Mutations in a minibinder against a bacterial methyltransferase DNA binding domain

The starting design was a helical minibinder of 77 residues. Its target was a bacterial methylated-DNA-[protein]-cysteine S-methyltransferase DNA binding domain-containing protein.

Target sequence: MSAASAGAGDRFTPFEASVAAVLDALRPGEVVTYGEVAAEAGHPGAHRAVGRFLGLHDGFPWWRVVTSTGRLVPGHEVEQADRLAAEGVATGDGRVRPG

Starting design: QSRPKTPAELRVRDNFILIGILLKKGDLNYAGEVFRELMAAGEGSRQDLIDFYKSLSPKEQERFIKVYKQYKREAAQ

A model of the two together, with the target as the first chain:
């Protein structure tokens, strides 16, 4: 007999739910761009909205998302680089480095 | 199928993504840094700036105005 767990009120729009699903599917060491997340979520061109989603919602692997040139988030490079390094992804000069 | 974006088009897109993230976080100095890079490259039209501004929440718009004014002050030096 399970207790009712009503009231977990995460109400994503269809767009947000699609983005969340893409982000939740990322594995350690996997790096994607904001544009790739938007396209895989079914909304090509919605790259700015993906960035805003990550800024609004904790608990997604924001550190695995970079710009098209691999740029890390300015002002947050140390934390992002540390998380990426823990997953075997090299960085330098505020960017993910190709292997 | 749409054509691949040029490197310049990707830089404009990337810079607006980063500015938006930083405005939402309230990191105005870093938002200003990225904005200066965008403007120094001569990339991004006046219409791109208008469209970006209109896409922001009112709070983010207030923050962007501060970033823009600081840029204009520095560019005048």
């Amino acid at each position: 007999m399970s207790a009712a767990s009503a009231g977990a009120g995460d109400r994503f729009t269809p767009f947000e739910a699609s983005v969340a699903a893409v982000l939740d599917a990322l594995r350690p060491g996997e790096v994607v761009t904001y544009g790739e997340v938007a396209a895989e979520a079914g909304h090509p061109g919605a790259h700015r909205a993906v960035g805003r989603f990550l800024g609004l919602h904790d608990g997604f692997p924001w550190w695995r998302v970079v710009t098209s040139t691999g740029r890390l988030v300015p002002g947050h490079e140390v934390e992002q680089a540390d998380r990426l390094a823990a997953e075997g992804v090299a960085t330098g000069d505020g960017r993910v480095r190709p292997g | 199928q749409s054509r691949p974006k040029t490197p310049a088009e990707l830089r404009v897109r990337d810079n607006f993504i980063l500015i938006g993230i930083l405005l939402k976080k309230g990191d105005l100095n870093y938002a200003g840094e990225v904005f200066r890079e965008l403007m120094a490259a001569g990339e991004g039209s006046r219409q791109d700036l208008i469209d970006f501004y209109k896409s922001l929440s009112p709070k983010e718009q207030e923050r962007f105005i501060k970033v823009y004014k600081q840029y204009k002050r520095e560019a005048a030096q």

Every structure and binding outcome described here came from computation rather than from experiment.

The binder's first helix supplied most of the interface. Its Arg13, Phe16, Ile17, Ile21 and Lys24 lay against a helical surface formed by target Tyr34, His47, Arg48, Gly51 and Leu56. Its Asp14, Leu18 and Leu22 faced the target loop running from Thr67 to His76. Binder Lys25, Asp27, Tyr30, Val34 and Glu37 also met that loop, while Phe52, in the third helix, reached target Arg48. Each variant was compared with its parent, the best design up to that point.

1. With Phe52Tyr, the binder was predicted to bind the target more readily. Both rings rested against target Arg48, so the contacts did not explain the gain, although a hydroxyl may suit the polar surroundings of an arginine. This variant became the parent.

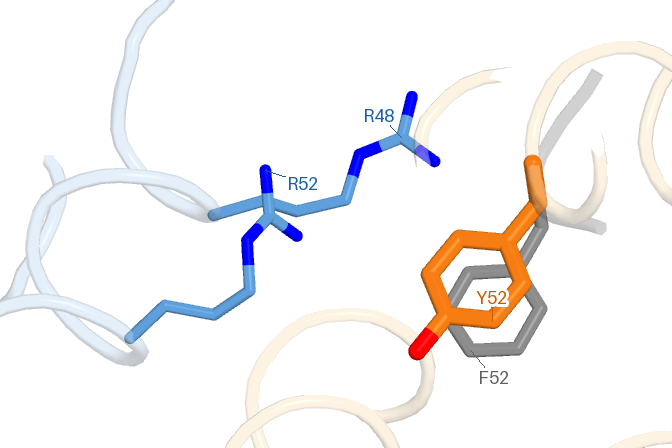
Phe52Tyr beside target Arg48 and Arg52, with the old side chain in gray, the new one in orange and target residues in blue. Here and below, any dashes link polar atoms that lie close in one sampled model; some don't hold up in repeat predictions, and the text doesn't count them.

2. Introduced together, Leu18Val and Tyr30Phe severely compromised the predicted affinity. Leu18 had fitted against target Thr67, Arg71 and Pro74, and Tyr30, in the second helix, against target Pro74 and Gly75. The variant could not be placed reliably on the target. Valine's shorter reach or the missing hydroxyl may have undermined the fit to the loop, and neither mutation was kept.

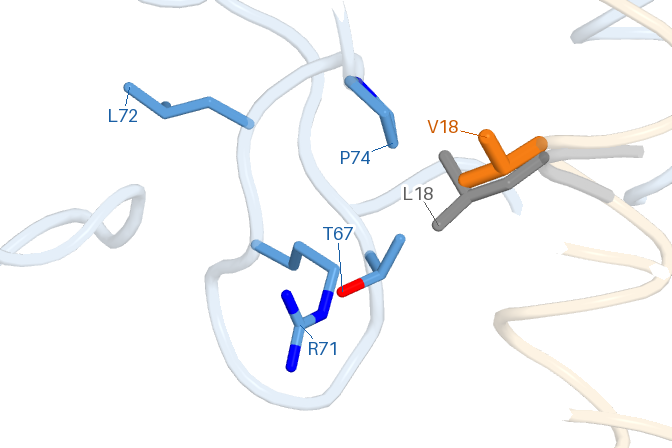
Leu18Val with target Thr67, Arg71, Leu72 and Pro74.

3. With Lys5Met present, the binder's modelled hold on the target stayed about the same. Position 5 lay in the loop before the first helix, where neither side chain made lasting contact with the target, so its charge probably mattered little. The parent was retained.

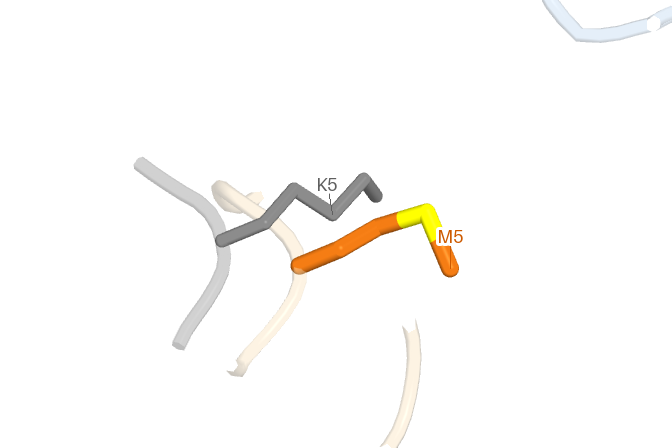
Lys5Met, with no target residue near enough to be drawn.

4. The variant carrying Leu10Met and Glu37Phe was predicted to bind far more loosely than the parent. Leu10, in the first helix, had only grazed target Ser68, whereas Glu37, in the second, had formed a salt bridge with target Arg71. No dependable binding arrangement emerged, and the pair was dropped. Losing the charge pairing seemed the likelier cause, though this variant could not separate the two mutations.

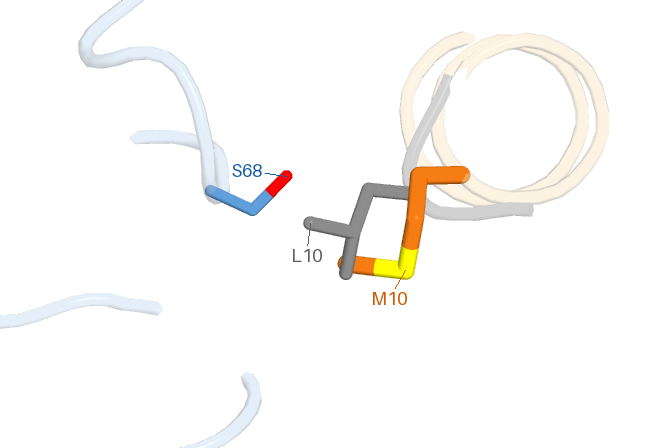
Leu10Met near target Ser68.

5. Given Leu10Gln and Glu37Trp, the binder was expected to bind much less readily. Its position on the target again became uncertain. Like phenylalanine, tryptophan offered target Arg71 an aromatic ring in place of a carboxylate, and the similar result suggested that a ring was a poor substitute for the salt bridge. The parent stood.

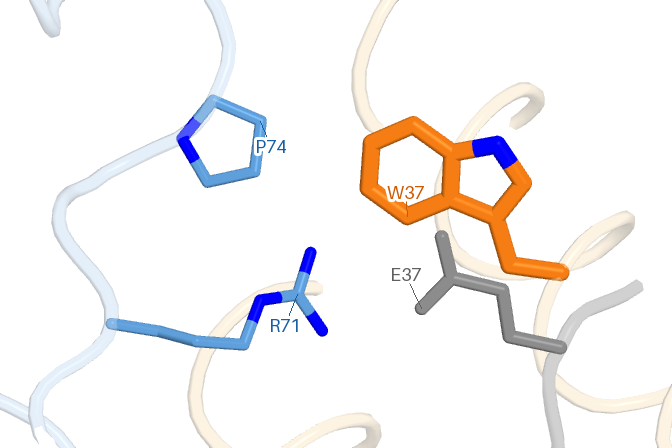
Glu37Trp with target Arg71 and Pro74.

6. Introduced into the first helix, Arg13Asn and Lys24Val greatly improved the computed affinity. Arg13 had leaned on target His47, while Asn13 only brushed target His47 and Arg48. Lys24 had scarcely reached target Gly55 in the parent, but Val24 settled against target Gly55 and Leu56. Binder Glu60, in the fourth helix, also gained a salt bridge with target Arg52. A compact nonpolar side chain plausibly suited the glycine and leucine patch, but neither mutation could be credited alone. Both were carried forward.

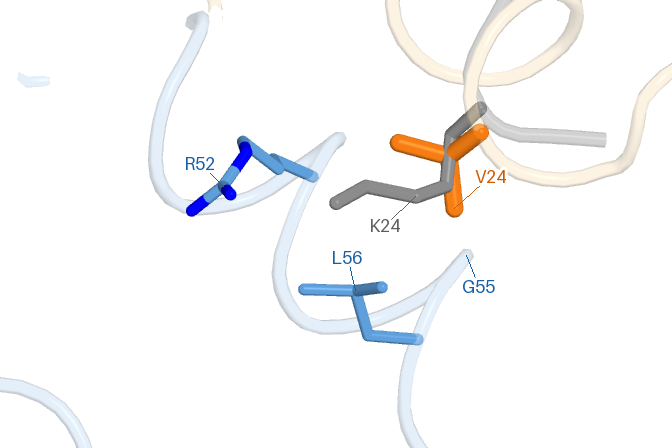
Lys24Val with target Arg52, Gly55 and Leu56.

7. Once Ile17Trp and Ile21Asn were present, the predicted hold loosened sharply. In the middle of the first helix, Ile17 had contacted target Tyr34, His47 and Arg48, and Ile21 target Tyr34 and Gly51. The variant gave no trustworthy model of the complex. Added bulk at one position and polarity at the other may have disrupted this closely fitted patch, and both mutations were discarded.

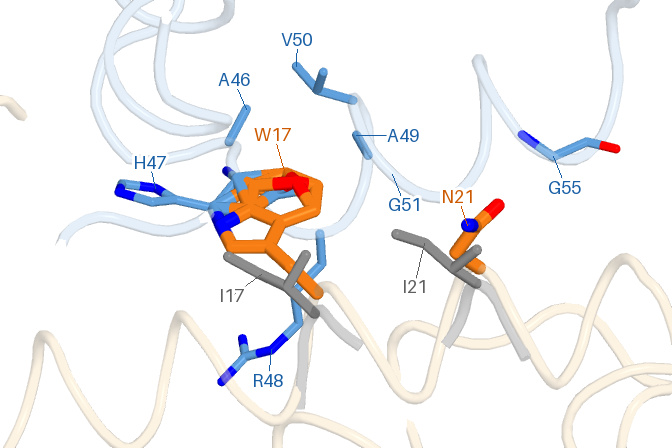
Ile17Trp and Ile21Asn among target residues including His47, Arg48, Gly51 and Gly55.

8. Leu18Tyr gave a variant modelled as looser than the parent. Tyrosine kept leucine's contacts with target Thr67, Arg71 and Pro74, added target Tyr34, Leu72 and Val73, and hydrogen-bonded to the backbone of target Arg71. However, binder Asp14 lost its packing against target Ser68. The larger ring may have shifted the helix along the loop at a cost its new contacts did not repay. Leucine stayed.

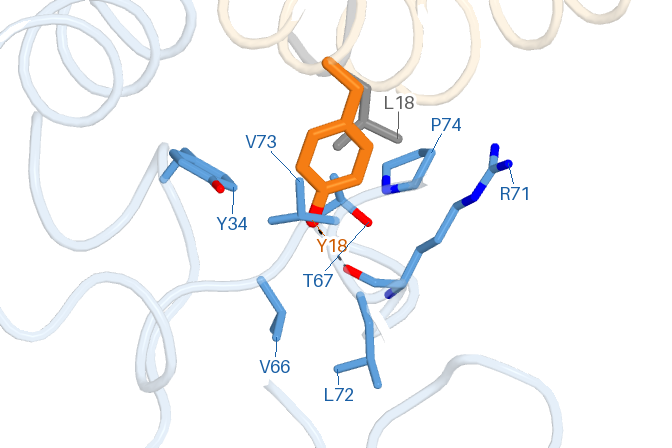
Leu18Tyr with target Tyr34, Thr67 and the stretch from Arg71 to Pro74.

9. With Asp14Thr and Glu37Asp, the binder was predicted to bind far less readily. Asp14 had lain against target Thr67 and Ser68 and hydrogen-bonded to both the side chain and the backbone of that serine. Thr14 kept the threonine contact and the side-chain bond but lost the rest. Asp37 still formed a salt bridge with target Arg71. The lost backbone bond was a plausible cause, although the shorter acid could also have strained its bridge. Neither mutation was adopted.

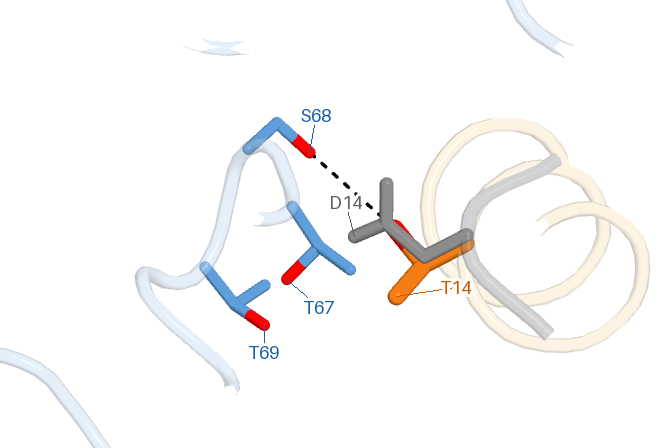
Asp14Thr with target Thr67, Ser68 and Thr69.

10. Placed in the first helix, Asn15His and Leu22Asn roughly conserved the predicted affinity. Position 15 only skimmed target Arg71 before and after. Asn22 traded leucine's packing against target Pro74 for a hydrogen bond to its backbone, and binder Ile21 gained contact with target Val73. These changes may have balanced out, and the parent was kept.

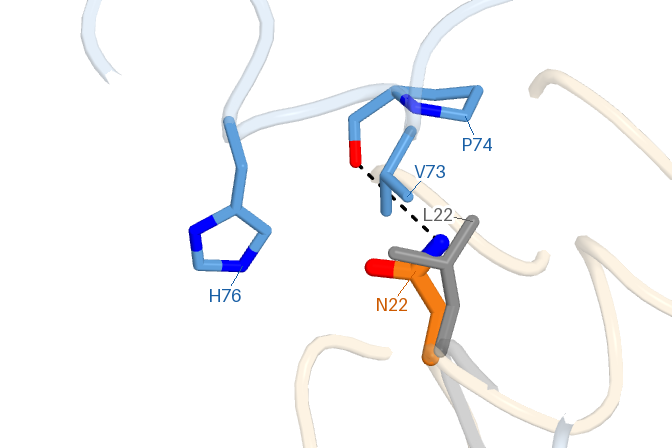
Leu22Asn with target Val73, Pro74 and His76.

11. With Leu10Gln alone, the computed hold was essentially unchanged. Glutamine, like leucine, made only glancing contact with target Ser68, and it was not carried forward. Its tolerance here pointed to Glu37Trp as the damaging mutation in variant 5, although the parent had changed in between.

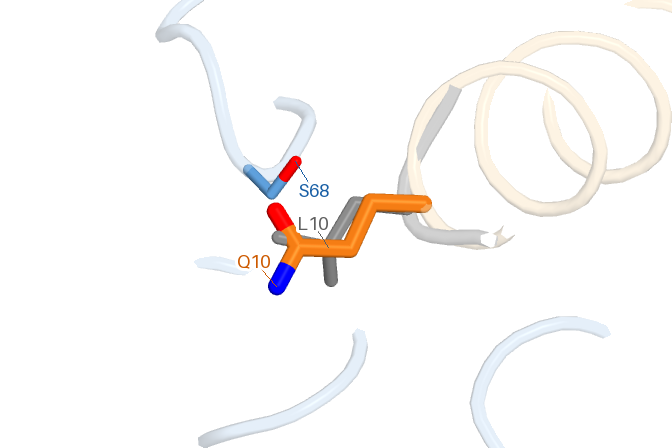
Leu10Gln near target Ser68.

12. The Ile17Met variant was predicted to be a looser binder than the parent. Methionine kept the contacts with target Tyr34, His47 and Arg48 and extended to target Thr67, while binder Lys25 came against target His76. The contacts did not account for the loss, though a flexible side chain may cost more to hold in place than a branched one. Isoleucine was retained.

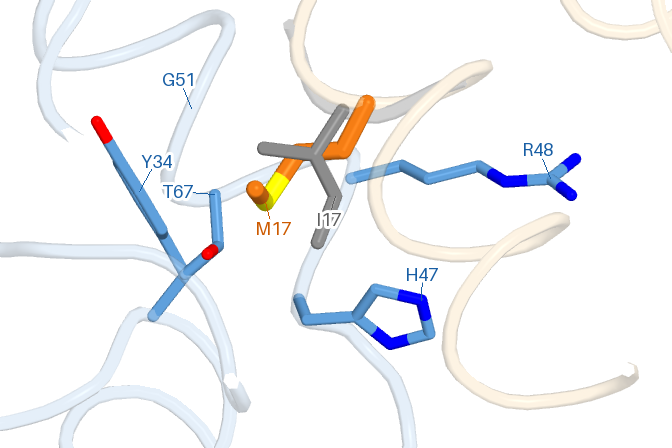
Ile17Met with target Tyr34, His47, Arg48, Gly51 and Thr67.

13. Carrying Lys5Met and Asp27Glu, the binder was expected to bind more readily. Either residue at position 5 hardly touched target His47. In the loop after the first helix, Glu27 preserved aspartate's hydrogen bond to target His76 and also packed against that residue, as did binder Lys25. Since Lys5Met alone had made little difference in an earlier parent, glutamate's extra reach was the likelier source of the gain. Both mutations entered the new parent.

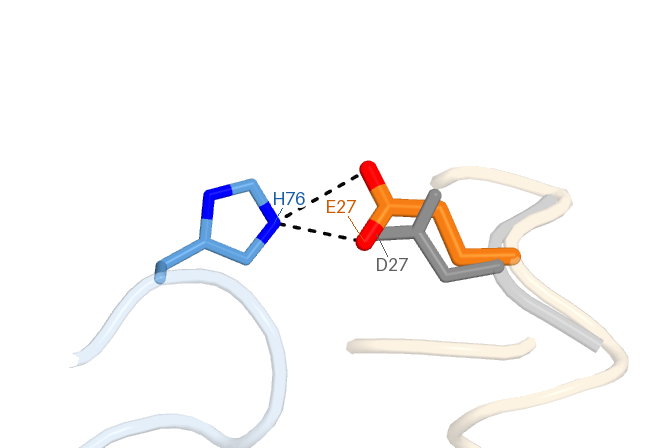
Asp27Glu beside target His76.

14. Introduced as a pair, Leu18Trp and Val24Arg greatly reduced the modelled affinity, leaving no well-defined placement on the target. Tryptophan may have crowded the site at target Thr67, Arg71 and Pro74, consistent with the result for tyrosine. Arginine put a long, charged side chain where valine had met target Gly55 and Leu56. Either could have done harm, and both were dropped.

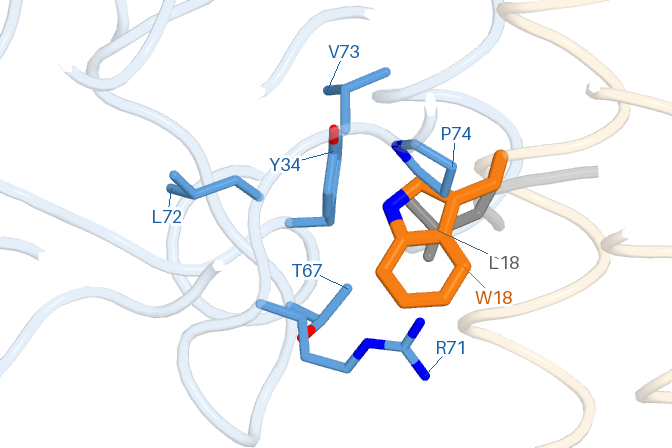
Leu18Trp with target Tyr34, Thr67 and the stretch from Arg71 to Pro74.

15. With Lys25Arg in place, the predicted hold remained about level. At the end of the first helix, lysine had lain against target His76, whereas arginine lay against target Gly55. One contact apparently made up for the other, and the parent was unchanged.

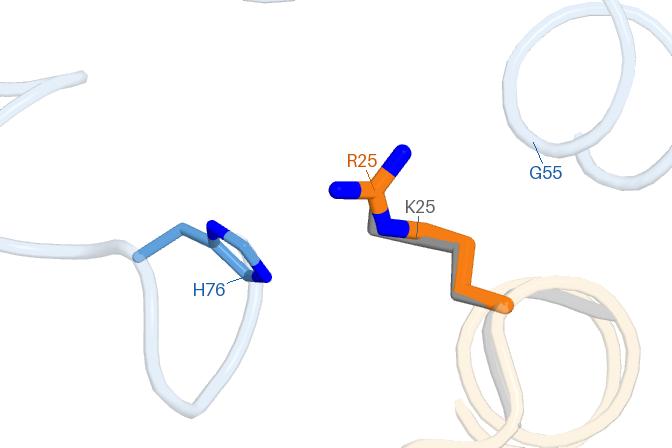
Lys25Arg with target Gly55 and His76.

16. Ile17Trp on its own was computed to bind more loosely than the parent. Tryptophan contacted target Tyr34, Gly35 and Arg48 and replaced the packing against target His47 with a hydrogen bond to its backbone. Binder Leu18 and Ile21 gained contacts, and binder Asp48 formed a salt bridge with target Arg48. However, binder Glu27 and Val34 lost their packing against target His76 and Pro74, respectively, as though the ring had tilted the binder. The mutation was not kept. The loss was milder than in variant 7, suggesting that Ile21Asn had contributed there.

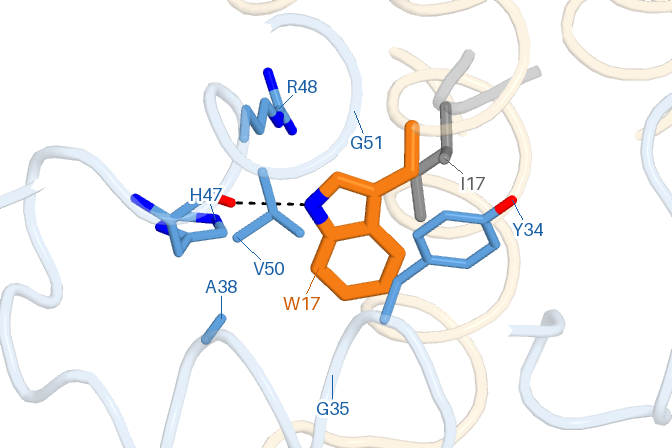
Ile17Trp among target residues including Tyr34, Gly35, His47 and Arg48.

17. With Glu60Gln and Gln70Glu, both in the fourth helix, the binder was predicted to bind much as before. Gln60 gave up glutamate's packing and salt bridge with target Arg52, and position 70 had no persistent target contact in either form. That bridge therefore appeared dispensable, at least in this pairing. The parent stood.

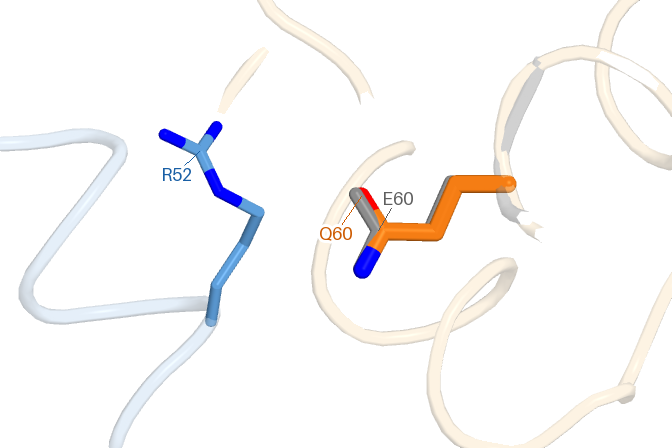
Glu60Gln near target Arg52.

18. Introduced into the loop before the fourth helix, Ser57Asn left the computed affinity about where it was. Both small polar side chains only brushed target Arg52, so there was probably little to gain or lose. Serine stayed.

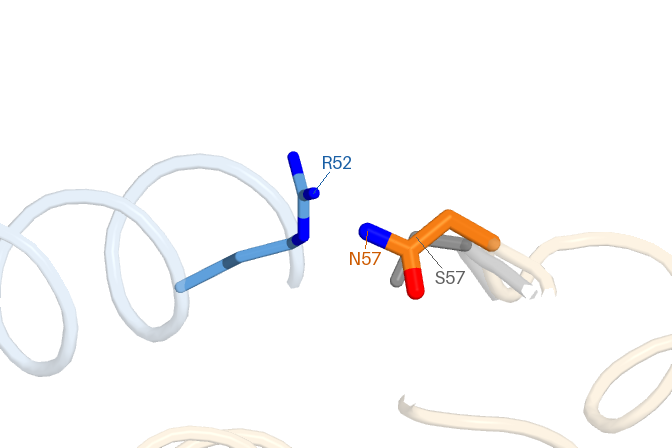
Ser57Asn near target Arg52.

19. When Lys25Ser and Glu60Lys were present, the modelled hold loosened. Ser25 lost lysine's contact with target His76, and Lys60 lost the packing and salt bridge with target Arg52. New contacts from binder Met5 to target His47 and from binder Asn13 to target Arg48 did not compensate. Because losing the bridge had been tolerated in variant 17, the cause may have been repulsion from the reversed charge, the shortened side chain at position 25, or both. Neither mutation was kept.

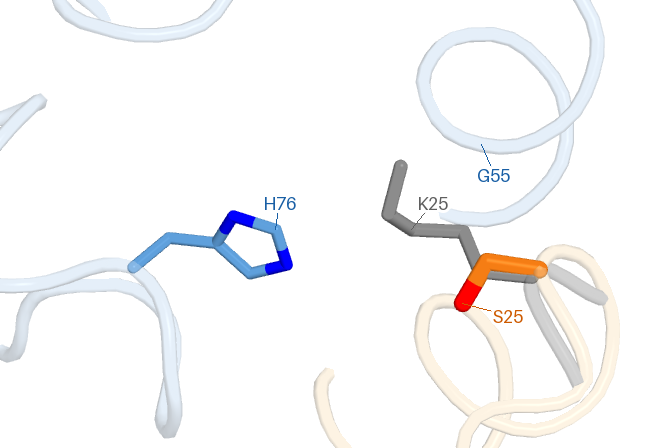
Lys25Ser with target Gly55 and His76.

The best design overall was variant 13, which differed from the start by Lys5Met, Arg13Asn, Lys24Val, Asp27Glu and Phe52Tyr. It was predicted to bind far better than the starting design, and its interface was modelled with confidence.

Final design: QSRPMTPAELRVNDNFILIGILLVKGELNYAGEVFRELMAAGEGSRQDLIDYYKSLSPKEQERFIKVYKQYKREAAQ

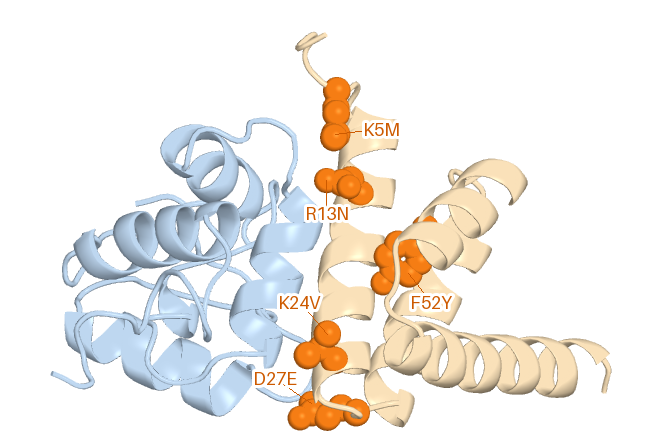
The final complex, with the target in pale blue, the binder in pale orange and the side chains that differ from the start as orange spheres.

Against this target, the predictions favored a first helix with medium-sized aliphatic side chains. Binder Ile17 and Ile21 covered the surface around target Tyr34, Leu18 fitted target Thr67, Arg71 and Pro74, and Val24 met target Gly55 and Leu56. Val24 was favored together with Asn13, which hydrogen-bonded to target His47 and Arg48 in the final model.

Around that core, the predictions favored acidic binder residues facing the target loop: Asp14 at target Ser68, Glu27 at target His76 and Glu37 at target Arg71. Binder Phe16 and Tyr52 set aromatic rings against target Arg48, while binder Tyr30 and Val34 covered target Pro74. Binder positions 5, 10, 15, 22, 57 and 70 each tolerated a substitution.

The changes to avoid were large rings at binder positions 17 and 18, methionine at 17 and, probably, an aromatic residue at 37. Shortening Leu18, making Ile21 polar, replacing Asp14 and putting a positive charge at 24 or 60 were also suspect, though each was tested only alongside another mutation. In the core, a side chain that fitted was predicted to serve better than one that simply touched more of the target.